Side-chain swaps in a minibinder against a rhodanese domain-containing protein

The target was a rhodanese domain-containing protein from Sphingomonadales.

Target sequence: MVGCTMERAMPSPTKTADAGQAISADFNAEGYRTRRFRAPIDRSPDPARQMPLSAALMVQPGRDALFIDVLPVESGVRDPETGIWRVASPHSTIPGSLWHPETGRAPPDPLLWRGLRDEIAKARMERPDLPVVLFCRTDCWMGWNAARRLAREGVEDVHWLAEGVEGWHAAGRALEPATPRTIAPDLTKR

Starting binder sequence: MSPARRRLRRRVERELRFLAMFRRFAERVGFDGRRAGPPPDTPIGRAVAAGMPPARARYYQRLARDLERWLRADERFLRAMLA

Co-folded model of the target and the binder:
Amino acid sequence: MVGCTMERAMPSPTKTADAGQAISADFNAEGYRTRRFRAPIDRSPDPARQMPLSAALMVQPGRDALFIDVLPVESGVRDPETGIWRVASPHSTIPGSLWHPETGRAPPDPLLWRGLRDEIAKARMERPDLPVVLFCRTDCWMGWNAARRLAREGVEDVHWLAEGVEGWHAAGRALEPATPRTIAPDLTKR
Amino acid sequence: MSPARRRLRRRVERELRFLAMFRRFAERVGFDGRRAGPPPDTPIGRAVAAGMPPARARYYQRLARDLERWLRADERFLRAMLA
């Protein structure tokens, strides 16, 4: 197995030598992250940008920017007829966020991805300039992937919050129980 | 000016307004990294005066400086897009 031999429980080094820079095995051919969940990412999700935690703490999620949590459902299933998720493990997120699970995979399920795109488009019909912020847990690469993919598909003003849910909570902010967005199948497409 | 250049300018101006919102809000709450610490007549400054643990005060000051660095870097990048 590539890249798994040295796990250090010691204090963070003063230089962050990101192992992903020297080895392309963490990224696929399209430049999306596929490995080492929550290992730091040494680069911006170009052409999306990275938003610092301090900036995220200053906006009202939902009102000032569309916050999208892309964390996968840990123990759960999605009903293919209704799109409703049954989640065994509760998840709490940044208040005012929308939870679109699994949209940061490489690649994401096309139906779930379309659902995320429709959510953004719908929000921007009323507020065309609404910024979009993608996140999951601290250094969870799925938020990075989703931000990059959105921006590469032409969605403007997309940001990644690397500190995620834990950063928000560590800064003294409350979390709220999250419900995954229901993405119903398009029954008119046959 | 070309249609593509006008679209770029509108995008840049929109994004700069988003950054300016952070600067205004930071000033209001006392989270302004351009200052050595929170002014006493702001919510954060009042919390410091009321006995905020020193480690938490240092954490907030670090976050304020990170915000200022980001604002300056992003403003510079956006303005350079129009150069």
């Amino acid at each position: 197995m590539v890249g798994c031999t040295m796990e250090r429980a010691m204090p963070s080094p003063t230089k962050t030598a990101d192992a992903g820079q020297a080895i392309s095995a963490d990224f696929n051919a399209e430049g999306y992250r596929t490995r080492r969940f929550r290992a730091p990412i040494d680069r911006s999700p170009d052409p999306a940008r990275q938003m610092p935690l301090s900036a995220a703490l200053m906006v009202q999620p939902g009102r000032d920017a569309l916050f999208i949590d892309v964390l996968p459902v840990e123990s759960g299933v999605r009903d293919p007829e209704t799109g409703i998720w049954r989640v065994a493990s509760p998840h709490s997120t940044i208040p005012g966020s929308l939870w679109h699970p699994e949209t940061g995979r490489a690649p994401p399920d096309p139906l779930l991805w379309r659902g995320l795109r429709d959510e953004i488009a719908k929000a921007r019909m009323e507020r065309p300039d609404l910024p979009v912020v993608l996140f999951c847990r601290t250094d969870c690469w799925m938020g990075w992937n989703a931000a990059r993919r959105l921006a590469r598909e032409g969605v403007e003003d997309v940001h990644w919050l690397a500190e995620g849910v834990e950063g928000w909570h560590a800064a003294g902010r409350a979390l709220e129980p999250a419900t995954p967005r229901t993405i119903a199948p398009d029954l008119t497409k046959r | 000016m070309s249609p593509a250049r006008r679209r770029l300018r509108r995008r840049v101006e929109r994004e700069l307004r988003f950054l300016a919102m952070f600067r205004r809000f930071a000033e209001r709450v006392g989270f302004d990294g351009r200052r050595a610490g929170p002014p006493p007549d702001t919510p954060i400054g009042r919390a410091v005066a009321a006995g905020m643990p020193p480690a938490r005060a240092r954490y907030y000051q670090r976050l304020a400086r990170d915000l200022e660095r980001w604002l300056r870097a992003d403003e510079r990048f956006l303005r350079a897009m129009l150069a």

All structures and binding outcomes described here were computed rather than measured.

The first trial made the swap F25L in the binder's first helix, where Phe25 rested against target Met58. Introduced into the starting design, it produced a predicted loss in binding. The variant could not be placed reliably on the target, so its contacts offered no explanation. The starting design remained the baseline, the version against which each swap was judged.

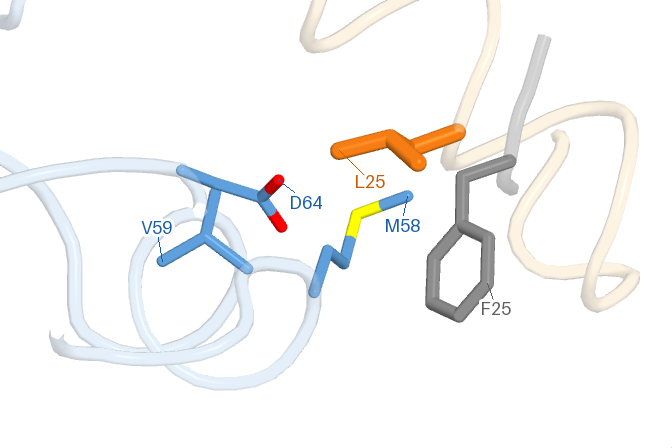
F25L near target Met58, Val59 and Asp64, with the old side chain in gray, the new one in orange and target residues in blue. Throughout, dashed lines are the polar contacts of just the one model drawn; the text counts only contacts that most of the models share.

The next swap, F31Q, changed a binder loop residue that lay against target Ser54 and Met58. In predicted binding, the variant was impaired, and it was dropped. Its position on the target was uncertain, but a polar amide was probably a poor replacement for a nonpolar group covering methionine.

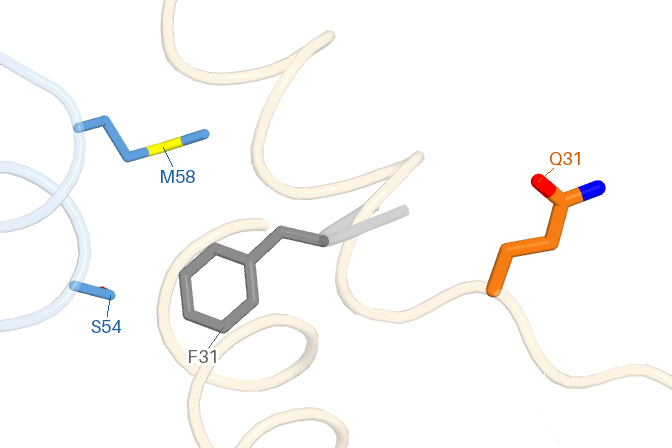
F31Q, overlaid on the baseline pose, beside target Ser54 and Met58.

In the binder's third helix, D66A replaced an aspartate that only grazed target Ser54. The swap was expected to weaken binding and was not kept. No dependable bound arrangement emerged, and the marginal original contact did not explain the loss.

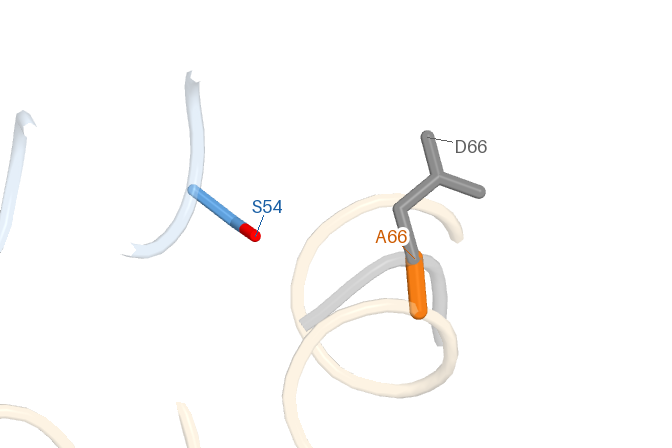
D66A beside target Ser54.

The F22I trial returned to the first helix, where Phe22 sat on a nonpolar patch formed by target Ala55, Met58 and Val59. Introduced into the baseline, it produced a large predicted gain in binding. Ile22 touched the same patch, while binder Phe18 now reached target Val59 and His159, and binder Arg17 formed a salt bridge with target Asp129. Binder Leu67 lost contact with target Met58. The more compact side chain may have let the helix settle better, helping its neighbors engage. F22I was carried forward in the new baseline.

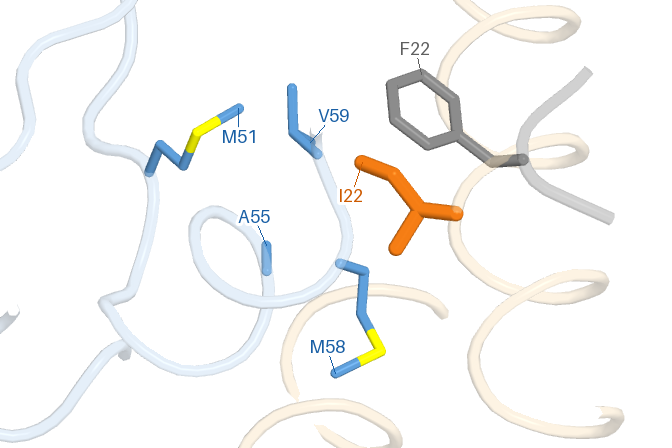
F22I among target Met51, Ala55, Met58 and Val59.

Next came W70Y in the third helix. Trp70 lay against target Pro52 and Ala55 and made a hydrogen bond to the backbone of target Gln50. Predicted binding was essentially unchanged, and the baseline kept tryptophan. Tyr70 preserved the packing without the hydrogen bond. The binder also shifted, so that its Asp74 and Phe77 no longer pressed against target Arg49, and its Arg11 no longer sat near that like charge. An aromatic face over the proline seemed to matter more than the hydrogen bond.

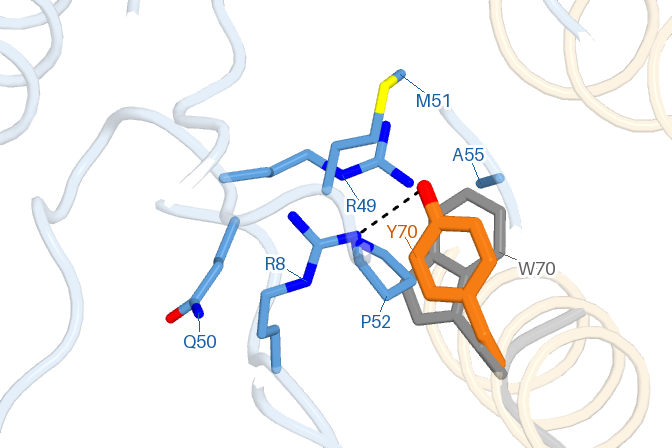
W70Y, with the earlier binder overlaid on the new pose, near target Arg49, Gln50, Pro52 and Ala55.

The swap A26Y replaced a first-helix alanine whose methyl group touched target Met58. It was expected to weaken binding severely and was discarded. The modelled complex was too uncertain to interpret, but a site that fitted a methyl group plausibly had no room for a tyrosine ring.

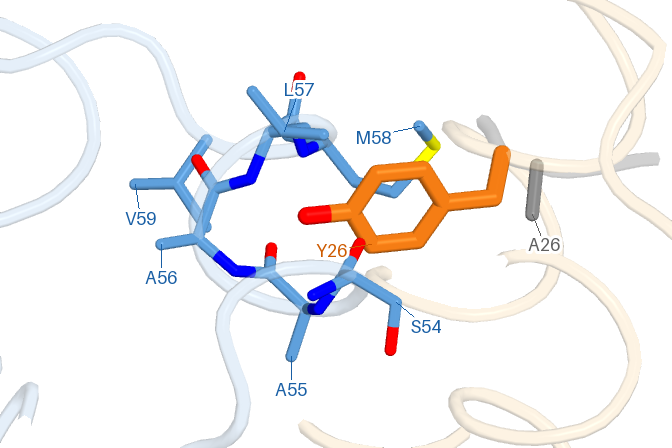
A26Y, overlaid on the baseline pose, beside target Ser54 through Val59.

With W70K, lysine took the place of the binder tryptophan that covered target Pro52 and Ala55 and bonded to the target's Gln50 backbone. In the baseline, this produced a large loss in computed binding, so Trp70 stayed. The new contacts could not be established. Since tyrosine had been tolerated, the likely cause was trading a broad ring for a flexible, charged chain over a nonpolar surface.

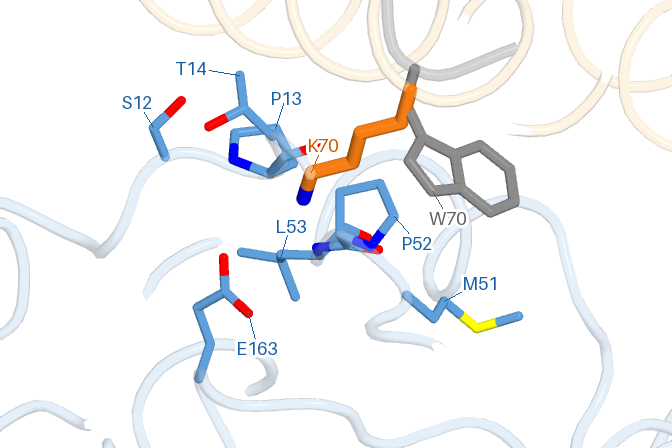
W70K, overlaid on the baseline pose, with target residues including Met51, Pro52 and Leu53.

The F25T trial revisited binder Phe25, which still leaned on target Met58. In predicted binding, the variant was improved. Thr25 kept that contact and no others changed, so the contacts alone did not explain the gain. A short, partly polar side chain may have fitted better than either phenylalanine or leucine, although leucine had been tried before F22I was present. F25T joined F22I in the baseline.

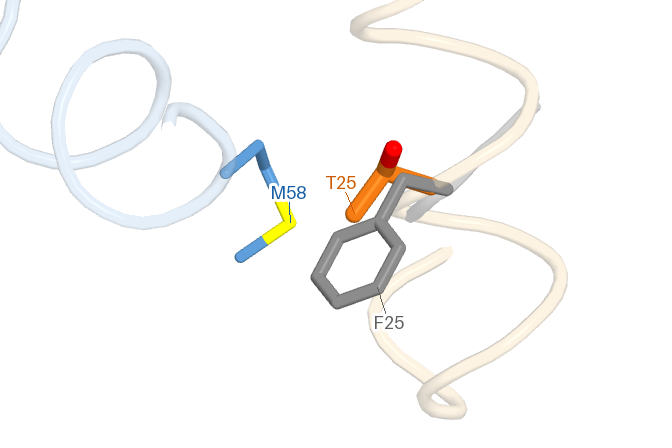
F25T beside target Met58.

Back in the binder loop, F31V replaced the ring that touched target Ser54 and Met58. It was expected to leave binding about as it was, and was not adopted. Val31 touched only Met58. Binder Leu67 regained contact with that methionine but lost a backbone hydrogen bond to target Ser54, while binder Tyr59 and Tyr60 let go of target Ala171. Taken with the glutamine result, this suggested that position 31 needed nonpolar character more than a ring.

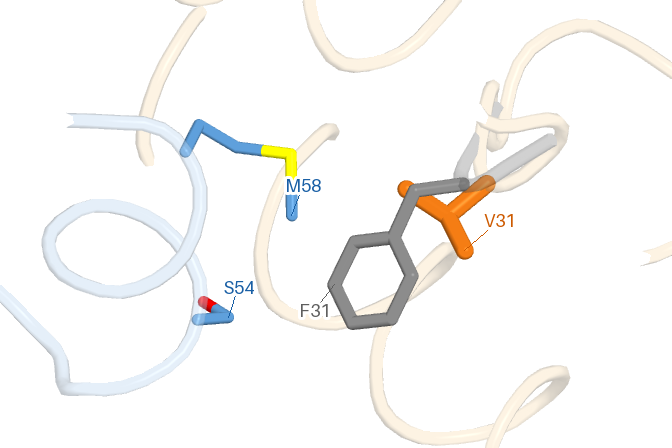
F31V beside target Ser54 and Met58.

The following trial, A26F, again replaced the binder alanine facing target Met58. Introduced into the baseline, it produced a large predicted loss in binding, and Ala26 was retained. Phe26 still touched the methionine, but binder Phe31 came away from target Ser54, and binder Tyr60 lost its hydrogen bond to the backbone of target Ala171. Both rings tried here fared badly, which pointed to bulk, rather than tyrosine's hydroxyl, as the problem.

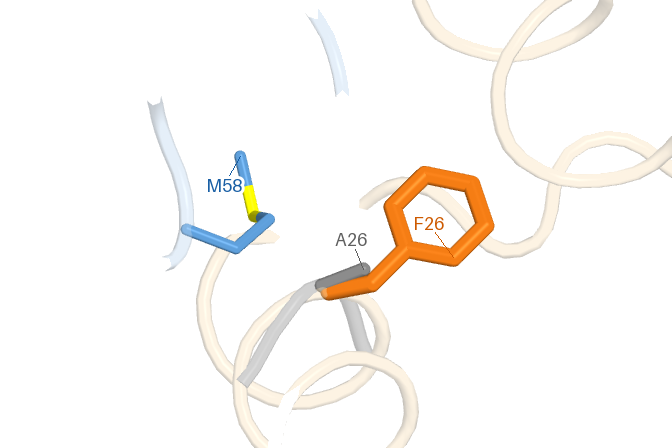
A26F beside target Met58.

Toward the end of the third helix, F77L changed a phenylalanine lying against target Arg49. The variant's computed binding was greatly impaired, and it was set aside. No trustworthy placement was obtained. An aromatic face can attract arginine's flat, positive tip through a cation-pi interaction, and leucine's inability to do so may have contributed.

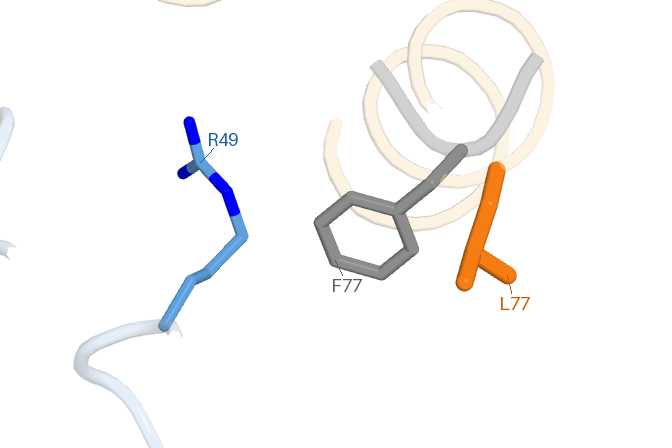
F77L, overlaid on the baseline pose, beside target Arg49.

In the first helix, M21W replaced a methionine that touched Asp64 in a target loop. The swap was expected to weaken binding and was not carried forward. Trp21 kept that contact and added target Val59, but binder Ile22 lost target Ala55 and Val59, and binder Phe18 lost target His159. The large ring apparently gained its contact at the expense of more useful packing by its neighbors.

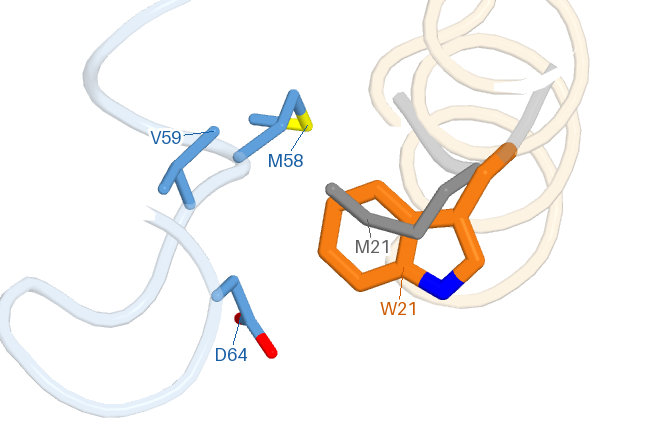
M21W near target Met58, Val59 and Asp64.

W70Y was then tried on the baseline that included Thr25, where Trp70 still met target Pro52, Ala55 and the Gln50 backbone. The swap produced no net change in predicted binding, so tryptophan remained. Tyr70 again held the packing and gave up the hydrogen bond, this time with no changes elsewhere. That strengthened the inference that the ring did most of the work.

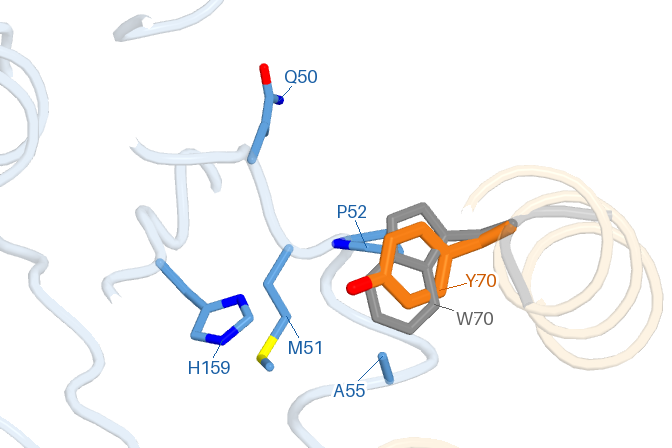
W70Y among target Gln50, Met51, Pro52, Ala55 and His159.

The R14A trial shortened a first-helix arginine that rested on target Asp129 and formed a salt bridge with target Glu156. In modelled binding, the variant was about unchanged, and the baseline stood. Ala14 still touched Asp129 but could not form the salt bridge. Binder Trp70 also lost its bond to target Gln50, and binder Phe77 its contact with target Arg49. The salt bridge probably added little, as is common when water competes for the charges.

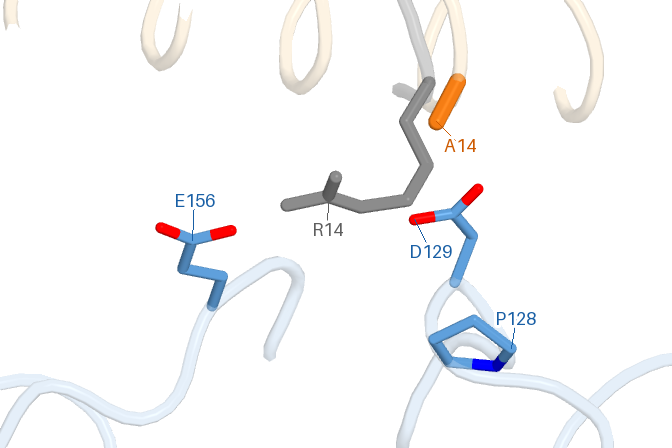
R14A near target Pro128, Asp129 and Glu156.

One helical turn along, F18I replaced a ring nestled among target Met51, Val59, Pro131 and His159. It was expected to weaken binding, and Phe18 was kept. Of those partners, Ile18 reached only Pro131. Binder Arg14 gained a salt bridge with target Asp157, while binder Trp70 lost its bond to target Gln50 and binder Phe77 left target Arg49. Those last losses had been tolerated with R14A, so the likelier cause was that isoleucine could not span the pocket.

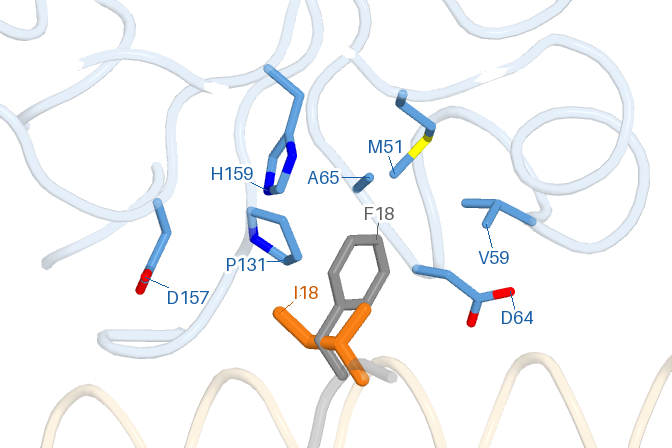
F18I among target Met51, Val59, Pro131, Asp157 and His159.

The swap F77R put arginine where the binder's ring met target Arg49. Introduced into the baseline, it produced a predicted loss in binding and was rejected. Arg77 still lay against Arg49 but brought like charges together, and binder Tyr59 lost target Ala171. Flat arginine tips can stack despite their repulsion, which might explain why this cost less than leucine. The reading remained tentative, because other variants had lost the Phe77 contact without a clear penalty.

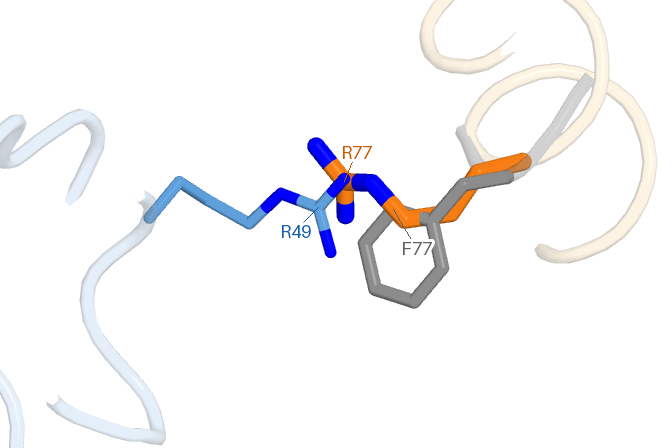
F77R beside target Arg49.

The best design overall carried F22I and F25T, and its predicted binding was far better than that of the starting design.

Final binder sequence: MSPARRRLRRRVERELRFLAMIRRTAERVGFDGRRAGPPPDTPIGRAVAAGMPPARARYYQRLARDLERWLRADERFLRAMLA

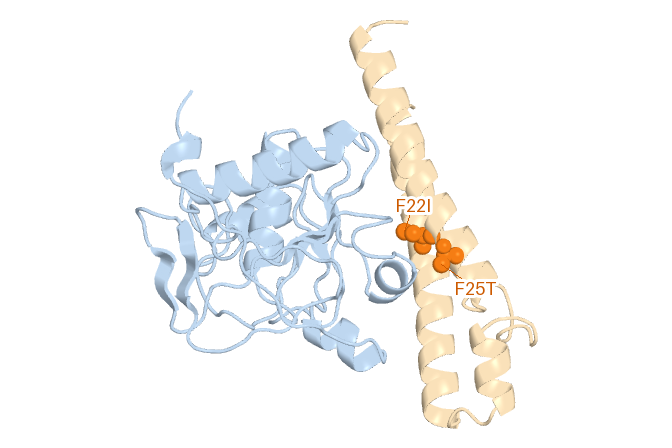
The final complex, with the target in pale blue, the binder in pale orange and the side chains from F22I and F25T as orange spheres.

Against this target, the predictions favored a close, uncrowded fit around target Ala55, Met58 and Val59. On the binder, that meant a compact hydrophobic isoleucine at 22, threonine rather than phenylalanine or leucine at 25, a small alanine at 26, and a nonpolar residue at 31. Aromatic rings were preferred at binder position 18, spanning target Met51, Val59, Pro131 and His159; at 70, where tryptophan or tyrosine covered target Pro52 and Ala55; and at 77, beside target Arg49. The salt bridge from binder Arg14 and the hydrogen bond from binder Trp70 appeared dispensable, whereas binder Asp66 was preferred to alanine for no evident reason. The predictions weighed most heavily against rings at binder position 26, lysine at 70 and leucine at 77, and also disfavored tryptophan at 21, glutamine at 31, isoleucine at 18 and a positive charge at 77.